# Editing a minibinder against a Nudix hydrolase domain

The target is a Nudix hydrolase domain-containing protein from Betaproteobacteria.

Target sequence: MAKERLSSAPPPGAWAVIHCTKTDTYLLGKRSRAVNNAGAWNLFGGRIDRGEAPARALMRELAEETGLRIKPKALRRISTVRHRDAADRELHYFLLEVERELSPRLNREHSRYGWFKRRELPSRLNLPTDVAIKNGLLKKGLS

Starting minibinder: MDDDDPRGRRQSLNDPRNRRALERLNRELGLPPSPLEMAMDMDGGTVAEAIATLRYAAARRAARRR

Co-folded model of the target and the binder:
């Protein structure tokens, strides 16, 4: 009996739109050569592990990637996108508002970080970050 | 025990040869760019996982056609 090759959806992901309210800027990290798609800028976040709630996954990823230890109630769910043209991956987005531009402690996965006004975002963005922008999750600031 | 990897086998999606193979597969499956971009972006992703992502995308796209 021929065994049919089965495939499954890629694991879902969770990302944080980190917004400094005083400066109206957003925190992004630049992916290092230690990870796939090196050189692209991204929102911090990553895979949701099997059985893990999206907010829990994001708290874990933020601690690992930035050193930020965030309580669940500080994360506000703002969107879940199922990306039809990208293998129907589930993309969970949360808002984290801060009152000052924090200095994250990056792990080896990012080479640098920046706080950017919406109109001054880097040109090379990874796909989940581009999706967030196209869905209006990073509001335009005053120019 | 053979501790010498004779070809320096690469499972990395940053390896240009793996990237080109996945680009070819994406094209052969008739996919738009997004499945490849998603596959290339996933942290900890392997070549095998990228292939699975592209094939899943193709199956889902085929199922949606009218």
């Amino acid at each position: 009996m021929a065994k049919e090759r089965l495939s499954s959806a890629p694991p879902p992901g969770a990302w944080a739109v980190i917004h400094c309210t005083k400066t109206d800027t957003y925190l992004l990290g630049k992916r290092s050569r230690a990870v796939n798609n090196a050189g692209a800028w991204n929102l911090f976040g990553g895979r949701i592990d099997r059985g893990e709630a999206p907010a829990r996954a994001l708290m874990r990823e933020l601690a690992e990637e930035t050193g930020l230890r965030i309580k669940p109630k500080a994360l506000r769910r703002i969107s879940t996108v199922r990306h039809r043209d990208a293998a129907d991956r589930e993309l969970h987005y949360f808002l984290l508002e801060v009152e000052r531009e924090l200095s994250p402690r990056l792990n080896r996965e990012h080479s640098r970080y920046g706080w950017f006004k919406r109109r001054e975002l880097p040109s090379r963005l990874n796909l989940p970050t581009d999706v967030a922008i196209k869905n209006g999750l990073l509001k335009k600031g005053l120019s | 025990m053979d501790d010498d990897d004779p070809r320096g086998r690469r499972q990395s999606l940053n390896d240009p040869r793996n990237r080109r193979a996945l680009e070819r597969l994406n094209r052969e499956l008739g996919l738009p760019p997004s499945p490849l971009e998603m596959a290339m972006d996933m942290d900890g992703g392997t070549v095998a996982e990228a292939i699975a992502t592209l094939r899943y995308a193709a199956a889902r796209r085929a199922a949606r056609r009218r």

Every structure and outcome here is a computed prediction, and none comes from a measurement.

## 1. L13→D

The first variant puts aspartate in place of leucine in a binder loop, and it scores below the starting design. The leucine rests against the target's N36, while the aspartate hardly reaches it. The binder's N14 also loses its hydrogen bond to the backbone of target N37, and binder P35 slips off target A86. A short, charged side chain seems a poor way to cover N36. The starting design remains the current lead.

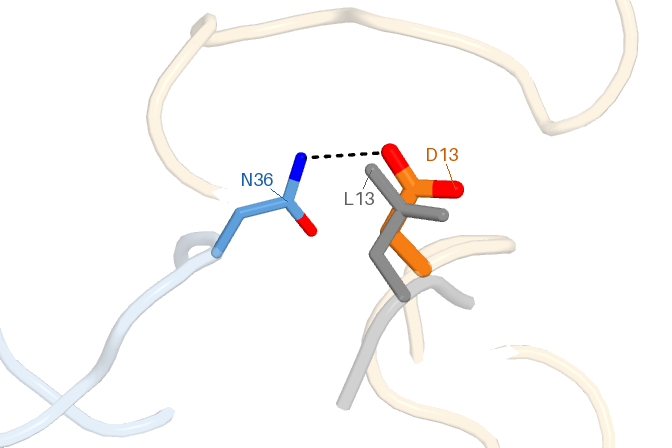
L13→D beside target N36, with the old side chain in gray, the new one in orange and the target in blue. Dashes in these pictures mark polar contacts in a single prediction; the discussion ignores those that don't recur across predictions.

## 2. T53→I

In the binder's fourth helix, T53→I scores above the current lead. Threonine only grazes the target's P10 and A87, whereas isoleucine settles against P10. A proline ring is mostly hydrocarbon, so a larger nonpolar partner probably suits it better.

Nearby, binder M38 takes over from M42 in contacting target P10, and binder A52 now leans on target S7 and forms a backbone hydrogen bond with S8. Binder P35 loses touch with target A86. This variant becomes the current lead.

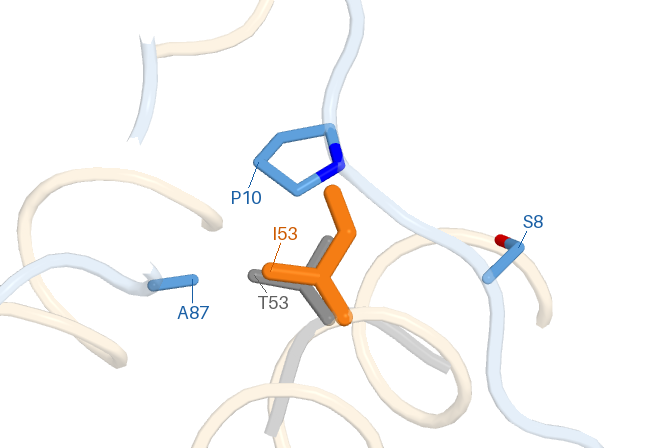
T53→I with the target's S8, P10 and A87.

## 3. L13→Y

Tyrosine at loop position 13 scores about level with the current lead. It lies against target N36 as leucine does and adds a backbone hydrogen bond to it, but binder N14 loses its bond to the backbone of target N37. Set beside the aspartate result, this suggests that the position needs enough bulk to reach N36 and gains little from more. Leucine stays.

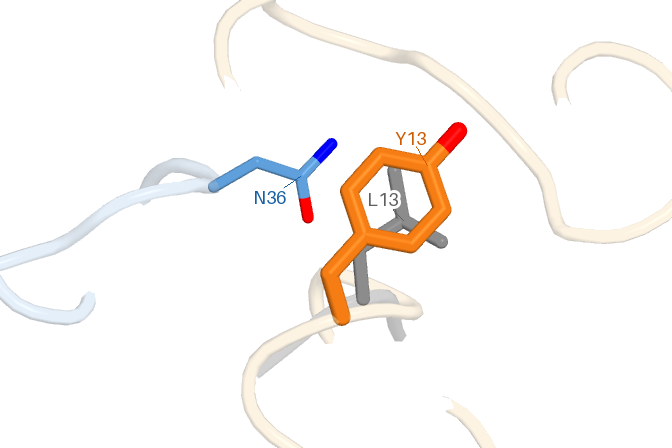
L13→Y next to the target's N36.

## 4. D43→E

D43→E lengthens an acidic side chain in a binder loop by one carbon, and the variant scores above the current lead. Both residues form a salt bridge with target R31. Glutamate gives up a backbone hydrogen bond to target R47, but packs against target V35 and pairs backbone to backbone with N36. Binder Y56 also gains a backbone hydrogen bond to target S7.

The extra reach may let the loop sit more snugly while keeping the salt bridge. Relief of charge repulsion is an unlikely explanation, since the target's acidic E65 and E109 remain close and E61 joins them. The edit is carried forward.

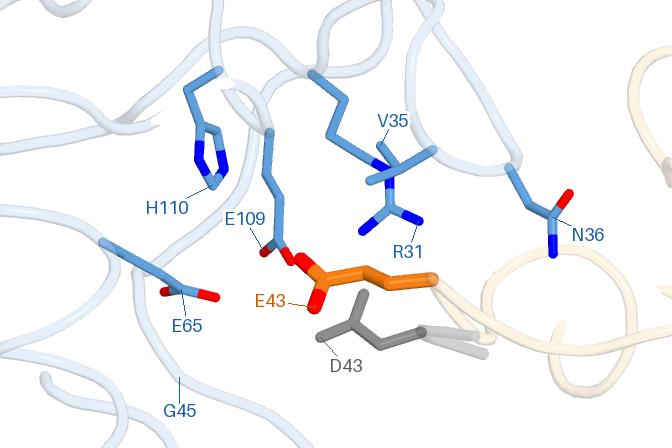
D43→E among target residues including R31, V35, N36, E65 and E109.

## 5. D4→A, N14→Q and A57→R

Two loop edits, D4→A and N14→Q, arrive with A57→R in the fourth helix, and together they score far below the current lead. Beforehand, binder D4 has no steady partner, N14 hydrogen-bonds to the backbone of target V35 and N37, and binder A57 touches target A87.

The variant cannot be placed reliably on the target, so there are no new contacts to compare. A long arginine might crowd the space that alanine fits, but no single edit can be blamed. All three are dropped.

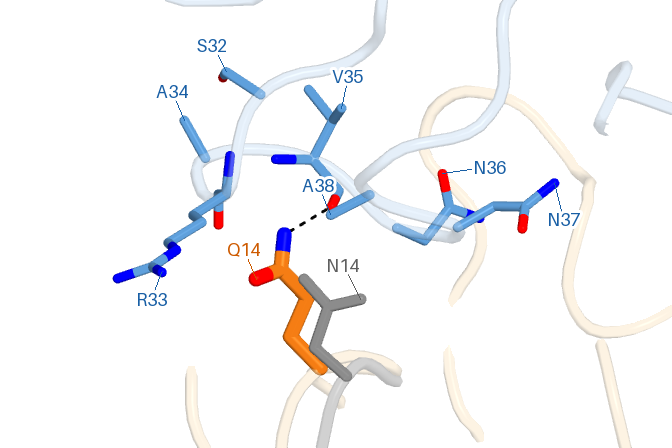
N14→Q with the target stretch from S32 to A38.

## 6. R64→K

Swapping arginine for lysine near the end of the fourth helix leaves the score essentially unchanged. Lysine keeps the salt bridge to target D88 and still sits near the like-charged target R84. It loses arginine's packing against R84 and the hydrogen bond to that residue's backbone, and binder Y56 loses its bond to target S7. The positive charge facing D88 may be what matters most here. The current lead keeps R64.

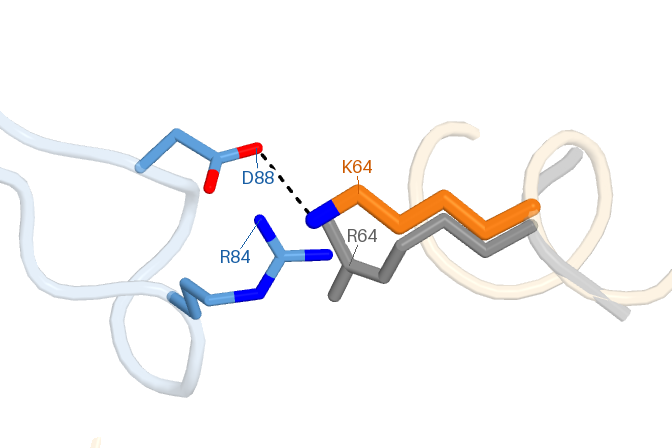
R64→K with the target's R84 and D88.

## 7. M38→D

With M38→D in the third helix, the design scores far below the current lead. Methionine nestles among the target's P10, A86, R89 and L127. Aspartate still touches A86 and L127 and even forms a salt bridge with R89, but it no longer reaches P10, and binder E37 comes away from target L127.

Stripping water from a charged group is costly in such a largely nonpolar setting, and the salt bridge probably cannot repay that cost. Methionine is retained.

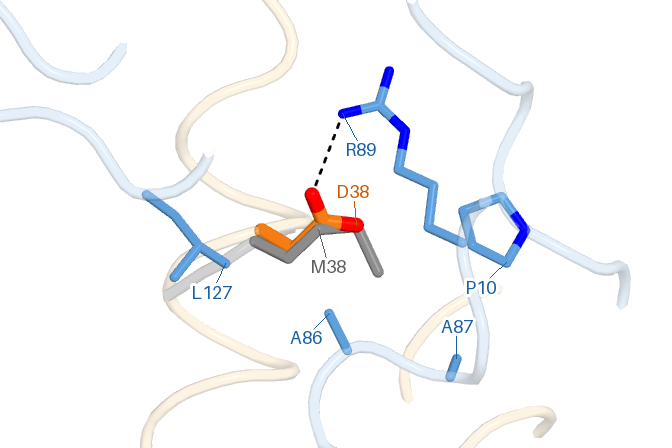
M38→D amid the target's P10, A86, A87, R89 and L127.

## 8. P35→V, M42→L and G44→Q

This variant combines P35→V in the third helix with M42→L and G44→Q in the following loop, and scores above the current lead. Where proline simply rests on target D85, valine makes a backbone-to-backbone hydrogen bond with it and packs against A86. Unlike proline, valine has a backbone NH to donate. Binder S34 also gains a bond to the D85 backbone.

Leucine at 42 keeps methionine's contact with target P11 and its backbone bond to target N36, though not its contact with R89. Glutamine at 44 hydrogen-bonds to target E109, where glycine only brushed N36. Binder A57 leaves target A87. The new hydrogen bonds plausibly help, but the credit cannot be divided among the edits. All three enter the current lead.

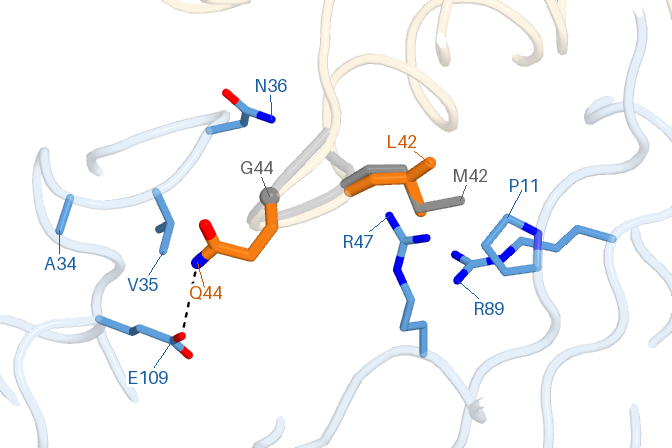
M42→L and G44→Q with target residues including P11, N36, R89 and E109.

## 9. E37→V

E37→V, in the third helix, scores on a par with the current lead. Both glutamate and valine lie against target L127. The contact apparently needs only some hydrocarbon surface, which the stem of glutamate already supplies. The edit is not kept.

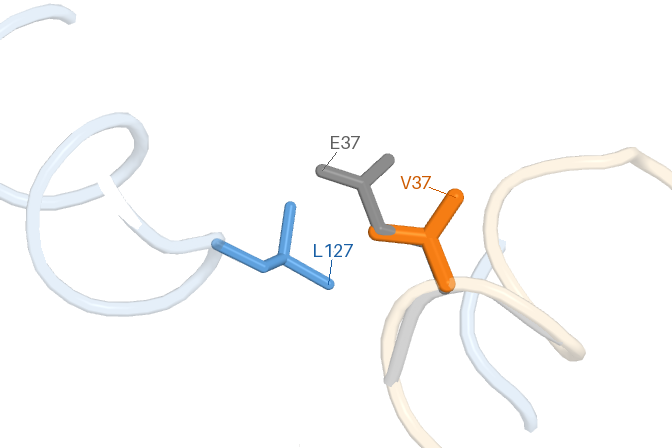
E37→V beside the target's L127.

## 10. A52→F

Replacing alanine with phenylalanine in the fourth helix makes no real difference to the score. Either residue touches target L6 and S7 and shares a backbone hydrogen bond with S8. The large ring finds no new partner, and binder Y56 loses its bond to target S7. There seems to be room for bulk here but little reward, so alanine stays.

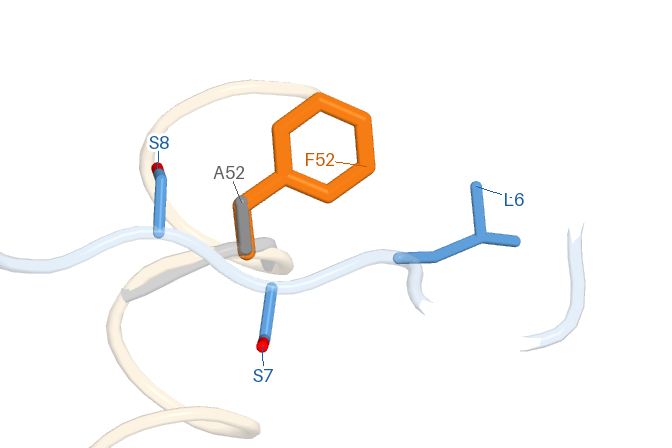
A52→F along the target's L6, S7 and S8.

## 11. P32→M

The loop edit P32→M scores about the same as the current lead. Methionine packs against target D85, which proline scarcely meets, and binder R7 picks up a hydrogen bond to target N36. However, binder V35 loses its backbone bond with D85. These gains and losses may cancel, and the edit is set aside.

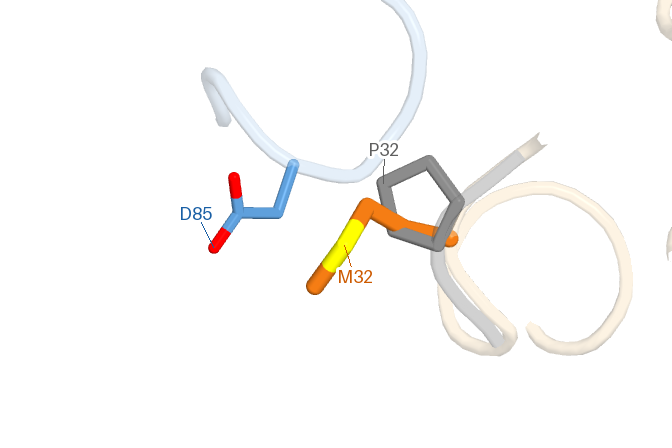
P32→M next to the target's D85.

## 12. M38→K

Lysine at position 38 of the third helix scores far below the current lead. No dependable binding arrangement emerges, so it is unclear what replaces methionine's contacts with target P10, A86, R89 and L127.

Lysine is long and flexible like methionine, but would bring a positive charge close to R89. Since aspartate also fares badly, the likelier common cause is that this site disfavors charge of either sign. The current lead keeps M38.

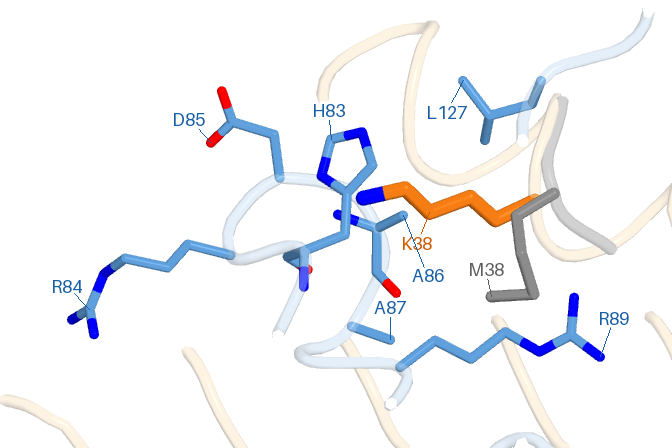
M38→K laid onto the earlier design's pose, with target residues including A86, R89 and L127.

## 13. N14→E

N14→E, in a binder loop, comes out roughly even with the current lead. Asparagine hydrogen-bonds to the backbone of target V35, while glutamate bonds to the backbone of target N37 instead. Binder Q44 also loses its bond to target E109. This target loop appears to accept more than one polar partner. Asparagine stays.

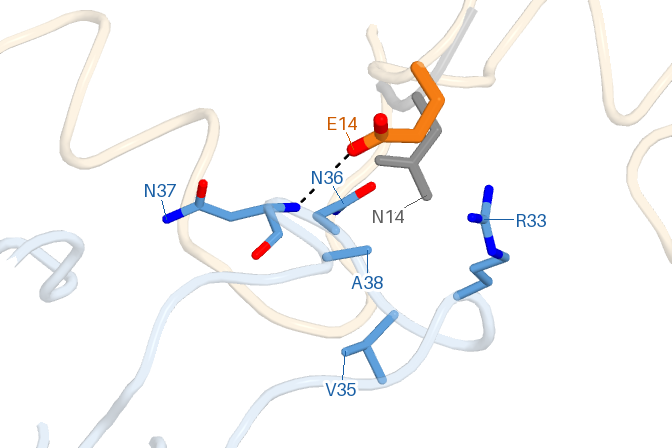
N14→E with the target's R33, V35, N36, N37 and A38.

## 14. L13→H, E37→Q and M38→Q

L13→H in a loop, together with E37→Q and M38→Q in the third helix, scores below the current lead. Histidine keeps the packing against target N36 and adds a backbone hydrogen bond, and binder S12 bonds to N36 as well. Binder Q37, though, all but loses target L127. Binder Q38 holds on to target A86, R89 and L127 but misses P10.

A polar residue that leaves P10 uncovered echoes M38→D, making position 38 a reasonable suspect, although this variant does not isolate it. None of the edits is kept.

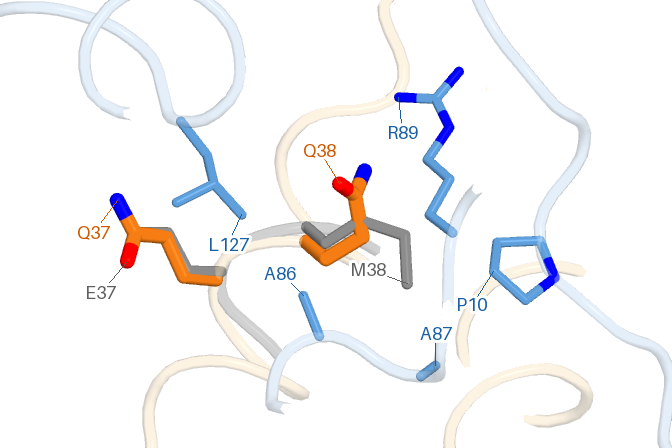
M38→Q and E37→Q with the target's P10, A86, A87, R89 and L127.

## 15. D41→I

The third-helix edit D41→I sends the score far below that of the current lead. Aspartate forms a salt bridge with target R31 and hydrogen bonds with target N37 and N126. Isoleucine preserves a backbone bond to R31 and packs against target N37, L127 and P128, but its side chain can make none of those polar links.

The added nonpolar contact apparently cannot make up for depriving the arginine and asparagines of their partner. Aspartate remains.

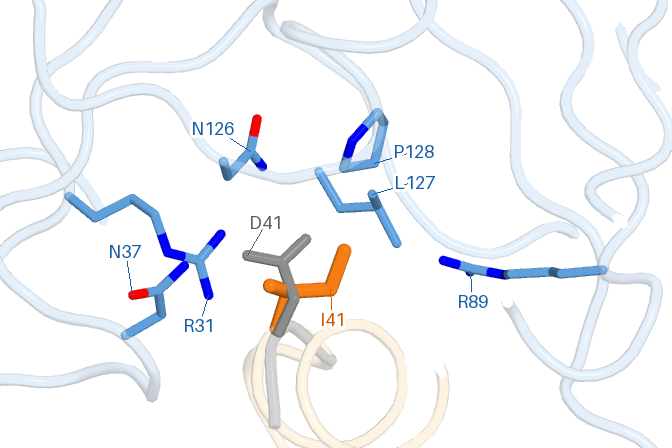
D41→I among target residues including R31, N37, N126, L127 and P128.

## 16. R55→S

Shortening arginine to serine in the fourth helix scores level with the current lead. Both residues touch target S7, and serine adds a hydrogen bond to the backbone of target L6. Arginine's length and charge seem dispensable here, yet the new bond brings no clear gain. The edit is not carried forward.

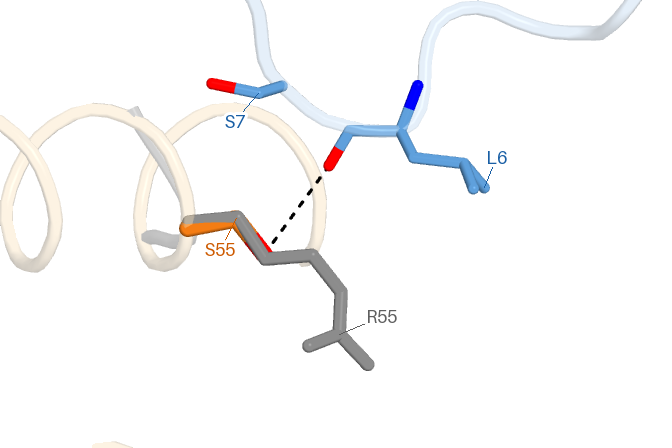
R55→S beside the target's L6 and S7.

## 17. S34→K

With S34→K in the third helix, the score holds about steady. Lysine stays against target D85 and extends to L127, but gives up serine's hydrogen bond to the D85 backbone. No salt bridge appears despite the opposite charges. The trade looks even, and serine is kept.

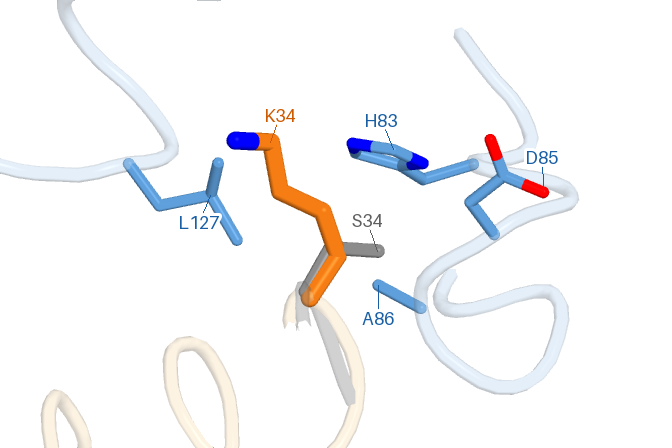
S34→K with the target's H83, D85, A86 and L127.

## The final design and what this target wants

The best design is variant 8, which carries P35→V, M42→L, D43→E, G44→Q and T53→I. It scores far above the starting design, and its interface is predicted with confidence.

Final sequence: MDDDDPRGRRQSLNDPRNRRALERLNRELGLPPSVLEMAMDLEQGTVAEAIAILRYAAARRAARRR

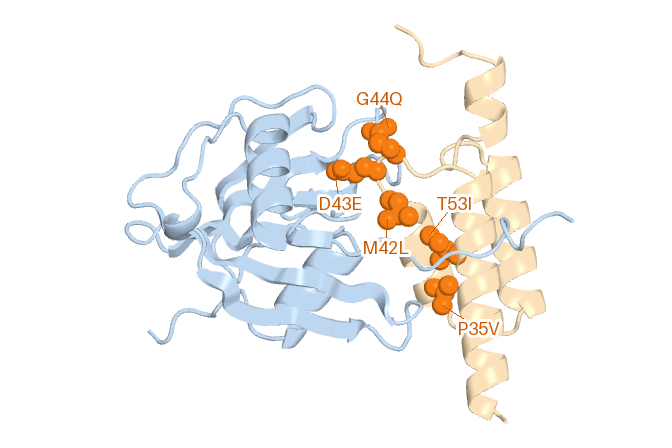
The final complex, with the target in pale blue, the binder in pale orange and the side chains that differ from the start as orange spheres.

The predictions favor contrasting chemistry at two positions on the binder's third helix. Position 38 wants a flexible, nonpolar side chain such as methionine among target P10, A86, R89 and L127. Position 41 wants a polar, acidic one such as aspartate, facing target R31, N37 and N126.

Around them, the predictions favor isoleucine at binder position 53 against target P10, glutamate at 43 reaching target R31 and V35, and enough bulk at 13 to cover target N36. Binder V35, L42 and Q44 are favored as a group. Binder Y56 lies along target residues 7 to 10, and salt bridges join binder E49 to target R47 and binder R60 and R64 to target D88, though no variant tests removing that ring or those charges.

Binder positions 14, 32, 34, 37, 52 and 55 each tolerate a substitution without benefit, so an extra contact is no promise of stronger predicted binding. The edits to avoid are a charge at 38, a nonpolar replacement for the acid at 41, and a short acidic residue at 13.